# Side-chain changes in a minibinder against an HMA domain

A loop methionine, just ahead of a pair of closely spaced cysteines, marked the binding site on this target, an HMA domain-containing protein from Cytophagales. The binder was a helical protein of 76 residues. Binding was never measured; every structure and effect described here came from a prediction model.

Target sequence: MKKIEFKTNIMCGNCIEKVTPYLQKADSVEQWKVDTSTKEKVLTVEGDKVNEKQVVQAVQDAGYKIERK

Starting binder sequence: SAEEYLREFGIEDEDVREIIRDVVDVLEAHPLEEAERMRDDMIRNAAKLAEENADRVRRIATEIADRIIERKRRAQ

A model of the two together, with the target as the first chain:
Amino acid sequence: MKKIEFKTNIMCGNCIEKVTPYLQKADSVEQWKVDTSTKEKVLTVEGDKVNEKQVVQAVQDAGYKIERK
Amino acid sequence: SAEEYLREFGIEDEDVREIIRDVVDVLEAHPLEEAERMRDDMIRNAAKLAEENADRVRRIATEIADRIIERKRRAQ
Repeated sequence: MKKIEFKTNIMCGNCIEKVTPYLQKADSVEQWKVDTSTKEKVLTVEGDKVNEKQVVQAVQDAGYKIERK
Repeated sequence: SAEEYLREFGIEDEDVREIIRDVVDVLEAHPLEEAERMRDDMIRNAAKLAEENADRVRRIATEIADRIIERKRRAQ
């Protein structure tokens, strides 16, 4: 199980709702969560074959910024 | 742009600038209907983040102040 963390600007519950369908289309992502309680707003993704570029593209397509931690 | 608002409101604290920059960047990246839905939650979270940052500064300043005062007391 690979686990990758990203800094984002996904900053609220409605922001999470917006990004959800985009991350659901990312086939390599088995689990994910966003912690909006810190300035980093860390997105954590998990999966045996999780693809960093796929995650970055999905989040950017949803209208948010993202960078690998 | 976020930089224009940061300059207009005279925001110099880098931690506050980062929080406001995120609010501006998200609202500007979404159409009106979505931005309206996000607005209140984003503002509420931004305020919470700023409050937690202030708590961190208070803790750090307290520790440093205590160390400085103790050093001065020992020098007397």

The methionine was the target's M11 and the cysteines were C12 and C15, with lysines K18, K39, K41 and K65 nearby. The binder approached them mainly with helices 2 and 3 and the connecting loop. Each candidate was made from, and compared with, the working design, meaning the best one up to that point.

## A46Y and L49W

On binder helix 3, A46 grazed target M11, while L49 rested against target S37 and T38. Making both aromatic was strongly disfavored by the calculation. The binder could no longer be placed reliably, perhaps because one or both rings lacked room, and the starting design was kept.

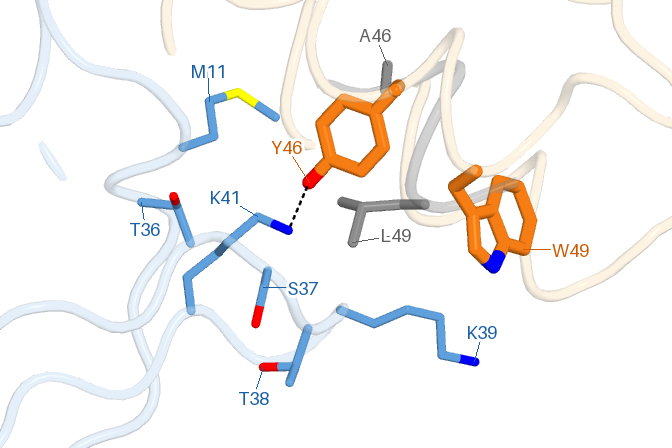
A46Y and L49W near target M11, S37 and T38, with old side chains in gray, new ones in orange and target residues in blue. Here and below, any dashes link polar atoms that lie close in one sampled model; some don't hold up in repeat predictions, and the text doesn't count them.

## M38T

The binder's M38, on helix 3, lay against target C12, C15 and K18. A change to the shorter threonine was expected to help greatly, and this candidate became the working design. T38 only brushed target C12, N14 and C15, and binder D15 lost its salt bridge to target K39. These sparser contacts did not explain the gain.

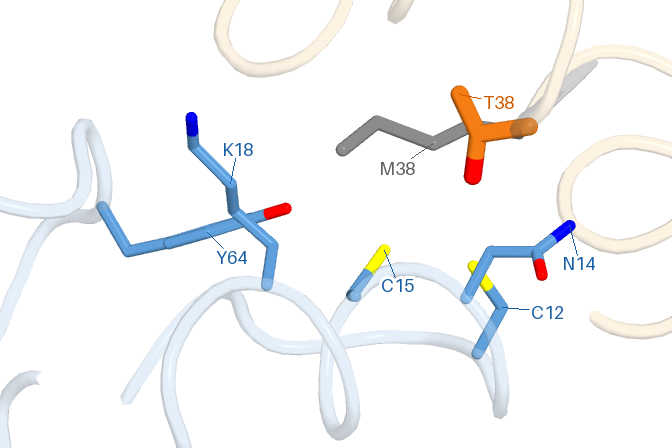
M38T beside target C12, N14, C15 and K18.

## H30W and E34Q

From the binder's loop, H30 hydrogen-bonded to the backbone of target A62 and touched G63 and Y64. E34, on helix 3, leaned on target K18. The calculation strongly disfavored tryptophan and glutamine here, so neither was kept. No dependable complex emerged; the larger ring may have fitted poorly, or the loss of negative charge beside a lysine may have mattered.

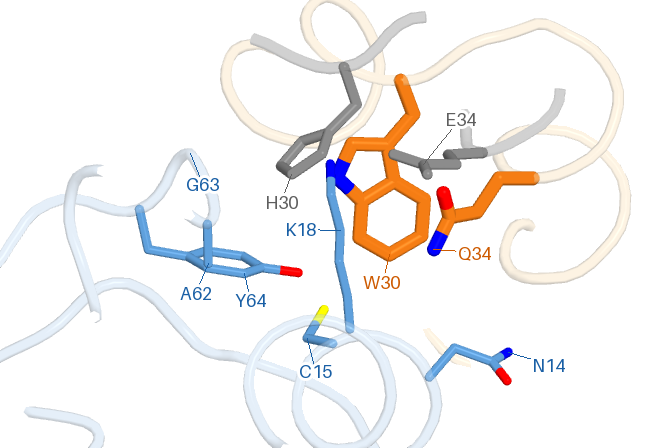
H30W and E34Q with target K18, A62, G63 and Y64.

## D22L

On helix 2, binder D22 touched target N9 and M11 and formed a salt bridge with K41. Leucine, similar in shape but uncharged, was expected to hurt badly and was dropped. It still reached target N9 and M11 and added K39, but the K41 bridge vanished and neighboring charge pairs rearranged. This single change suggested that nonpolar contact could not replace the carboxylate.

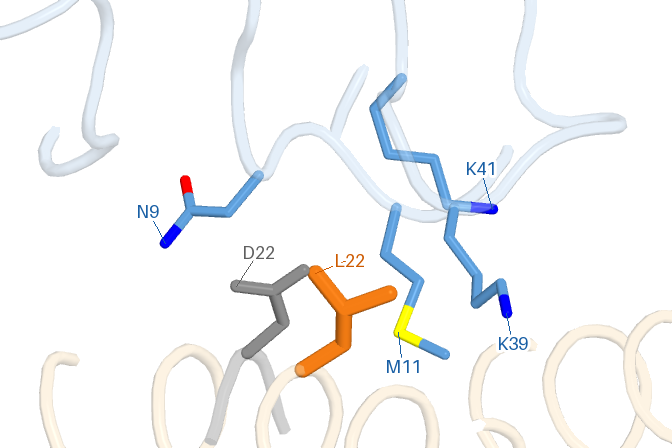
D22L among target N9, M11, K39 and K41.

## E34D and R37K

Both of these helix 3 changes preserved charge. Binder E34 had touched target K18, and R37 had made a backbone hydrogen bond with target N14. The pair was favored by the calculation and joined the working design. K37 kept that bond, while D34 added a salt bridge to K18. The shorter acid may have met the lysine better, although neither change was tested alone.

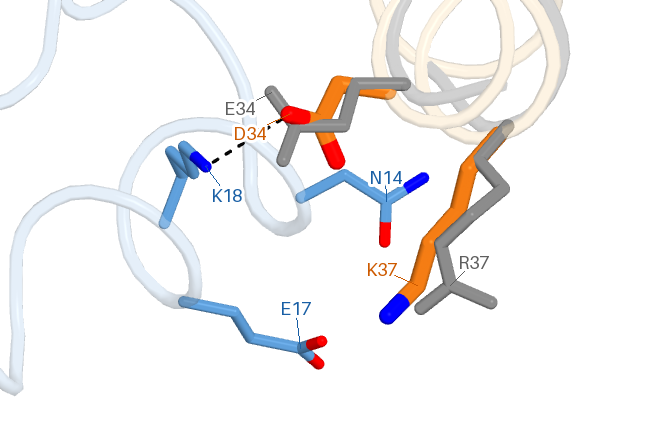
E34D and R37K facing target N14, E17 and K18.

## D25S and K37L

Binder D25, on helix 2, formed a salt bridge with target K65, and K37 held the backbone bond with target N14. Substituting serine and leucine was heavily disfavored, leaving the working design as it was. S25 hydrogen-bonded to target N9 instead, and L37 retained the backbone bond. The lost K65 bridge was a plausible cause, though binder H30 also slipped away from target K18.

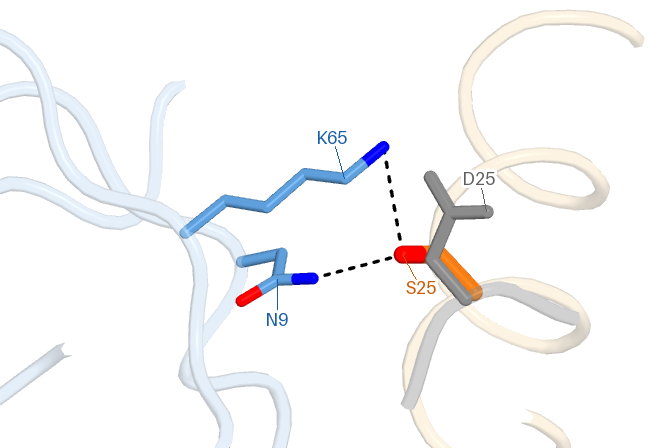
D25S with target N9 and K65.

## V26A and H30L

The binder's V26, on helix 2, sat against target N9 and Y64, while H30 touched target K18, G63 and Y64 and bonded to A62. Alanine and leucine in their places were expected to hurt severely and were discarded. The modelled arrangement became uncertain. Alanine offered less nonpolar surface and leucine had no side-chain hydrogen bond to give, so either could have contributed.

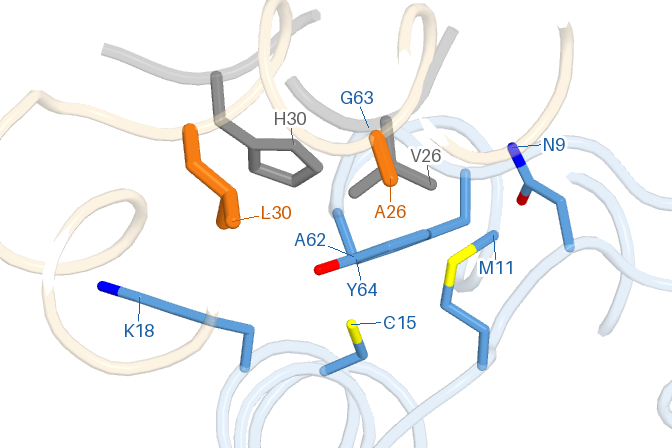
V26A and H30L near target N9, A62, G63 and Y64.

## N45Y

From helix 3, binder N45 hydrogen-bonded to the backbones of target M11 and T36. The calculation strongly disfavored tyrosine, and asparagine stayed. This change alone left the binder without a reliable placement. A compact amide can both donate and accept hydrogen bonds at close range, a geometry that the long aromatic side chain probably could not reproduce.

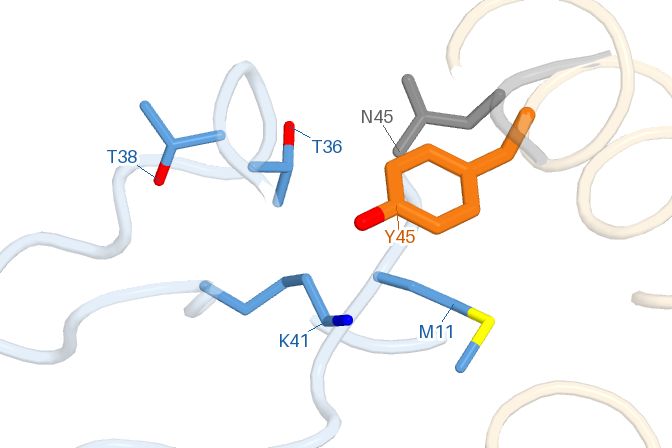
N45Y beside target M11, T36, T38 and K41.

## E18R and D25I

This candidate replaced two acids on binder helix 2: E18, which had no consistent target partner, and D25, which paired with target K65. It was expected to hurt considerably and was set aside. No trustworthy docking resulted. Besides removing the acid that served K65, the changes made the binder more positive, probably a poor match for a lysine-rich surface.

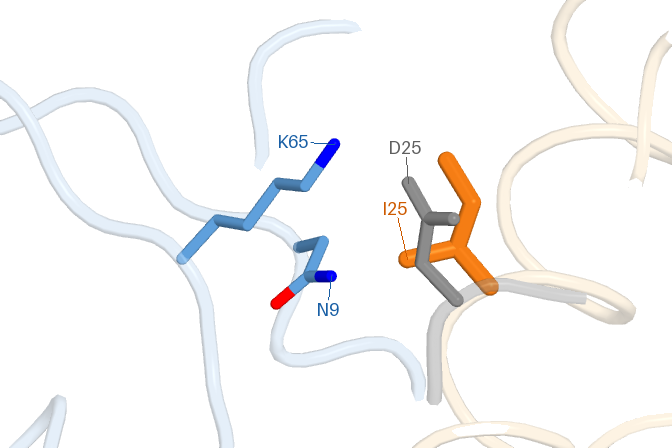
D25I next to target N9 and K65.

## H30L and A47E

Leucine again replaced binder H30, the partner of target A62, this time alongside a change at A47, a helix 3 residue with no lasting target contact. The combination was strongly disfavored and went no further. Its position on the target was unresolved. Every candidate lacking H30 had fared poorly, which implicated the histidine, although each carried a second change.

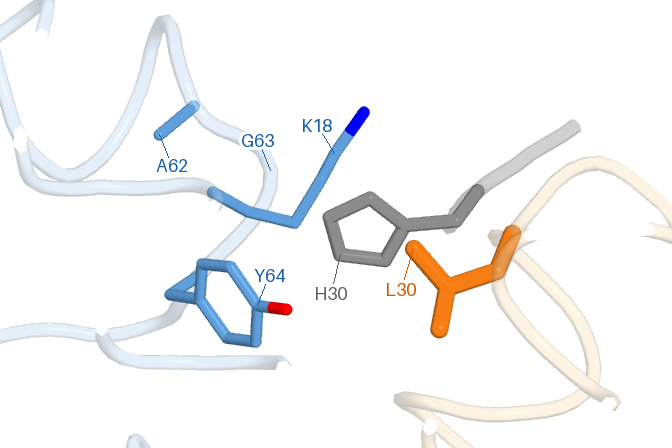
H30L against target K18, A62, G63 and Y64.

## D41Y and N45M

On helix 3, binder D41 touched target C12 and hydrogen-bonded to the backbones of G13 and N14, while N45 bonded to those of target M11 and T36. Tyrosine and methionine were expected to hurt greatly, so the polar residues remained. The model found no convincing complex, plausibly because both sets of backbone bonds were disrupted.

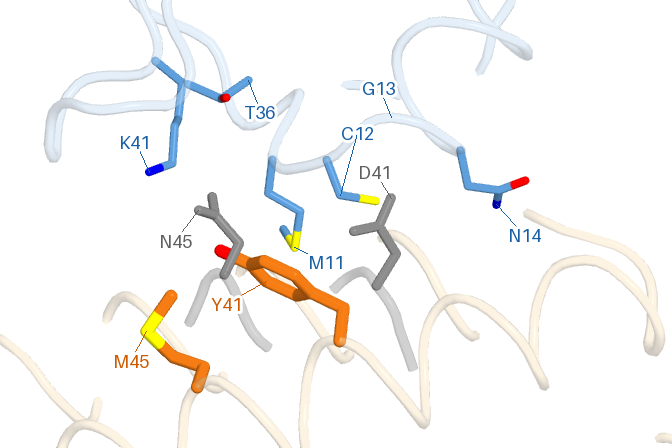
D41Y and N45M along target M11, C12, G13, N14 and T36.

## V26A and L49V

Two nonpolar binder residues were shortened: V26, against target N9 and Y64, and L49, against target S37 and T38. The calculation disfavored this by a wide margin, and both changes were dropped. A26 only skimmed its neighbors, V49 shifted to target T38 and K39, and binder D22 traded target K41 for K65. Looser packing may have let the interface slide.

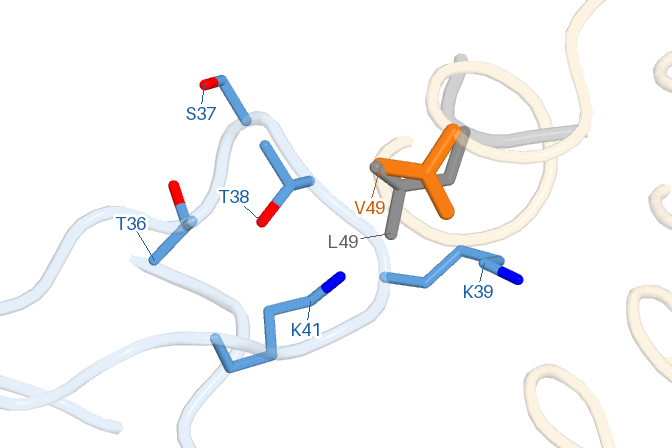
L49V near target S37, T38 and K39.

## R56E

Binder R56, on helix 4, had started near the like-charged target K39 but had no persistent contact in the working design. Reversing its charge was expected neither to help nor to hurt, and arginine was retained. E56 found no partner either, suggesting that the position lay outside the effective interface.

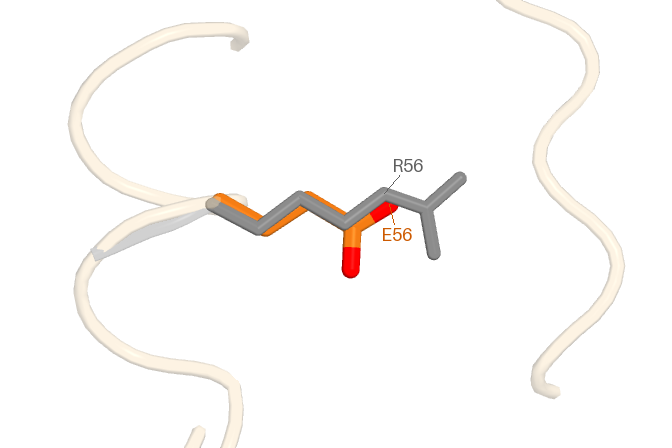
R56E, with no target residue near enough to be drawn.

## D15S and V26A

On helix 2, binder D15 touched target K39, and V26 met target N9 and Y64. With serine and alanine there, the candidate was strongly disfavored and was not adopted. S15 hydrogen-bonded to K39, but A26 again made only glancing contact. Lost valine packing was a recurring suspect, though the missing charge at position 15 could also have counted.

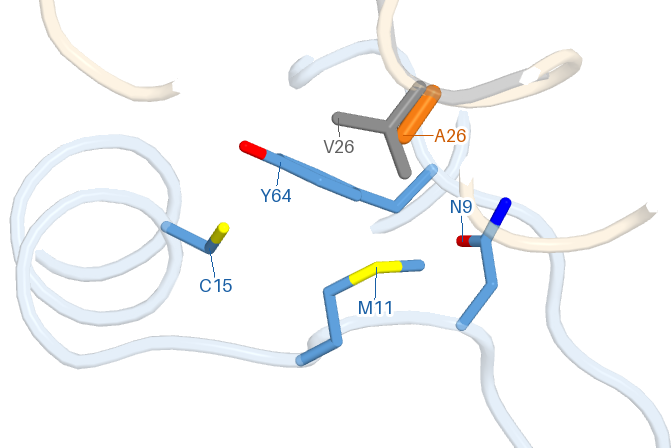
V26A among target N9, M11, C15 and Y64.

## I19V

The binder's I19, on helix 2, lightly touched target M11 and K39. Trimming it to valine made essentially no difference to the calculation, so isoleucine stayed. V19 made the same faint contacts, and the extra carbon had apparently contributed little.

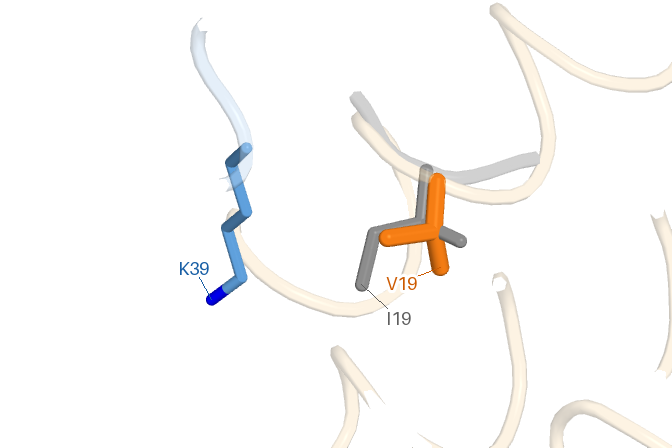
I19V beside target K39.

## E33D and T38M

On helix 3, binder E33 had no stable target contact, while T38 now rested on target N14. Shortening the acid and restoring methionine was expected to help, and both changes were carried forward. D33 still had no partner, M38 regained target C12, C15 and K18, and binder A29 reached target G63. Fuller packing was an incomplete explanation, since removing this methionine had earlier been strongly favored. Its value may have depended on the changed neighbors at positions 33, 34 and 37, or E33D may have acted indirectly.

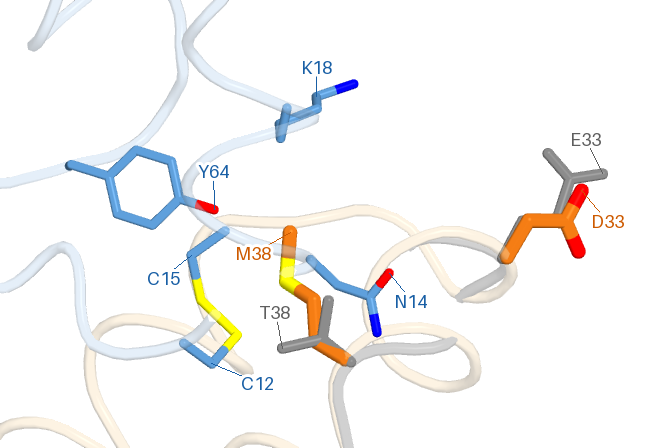
E33D and T38M with target C12, N14, C15 and K18.

## The resulting design

That last candidate was the best overall, strongly favored over the start and with a confidently predicted interface. Its net changes were E33D, E34D and R37K, and in this complex binder K37 also formed a salt bridge with target E17.

Final binder sequence: SAEEYLREFGIEDEDVREIIRDVVDVLEAHPLDDAEKMRDDMIRNAAKLAEENADRVRRIATEIADRIIERKRRAQ

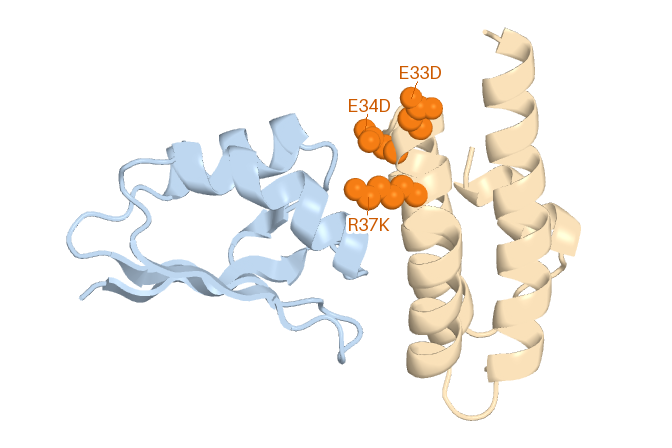
The whole final complex, with the target in pale blue, the binder in pale orange and the E33D, E34D and R37K side chains as orange spheres.

## What this target wants from a binder

The predictions favored a nonpolar center, with binder V23 and M42 on target M11, V26 on target Y64, and L49 on target S37 and T38. Around it they favored polar side chains able to bond to the target's backbone: H30, D41 and N45, of which only N45 was tested alone.

They also favored acids facing the target's lysines, with binder D15 at K39, D22 at K41, D25 at K65 and D34 at K18; the clearest evidence concerned D22. Binder K37 supplied the opposite charge for target E17. Position 38 accepted threonine or methionine in different settings, and the changes at 19 and 56 were neutral.

The changes to avoid, by these calculations, were large aromatics in place of smaller interface residues, removal of the lysine-facing acids, and shortening of V26 or L49, although much of that evidence came from paired changes.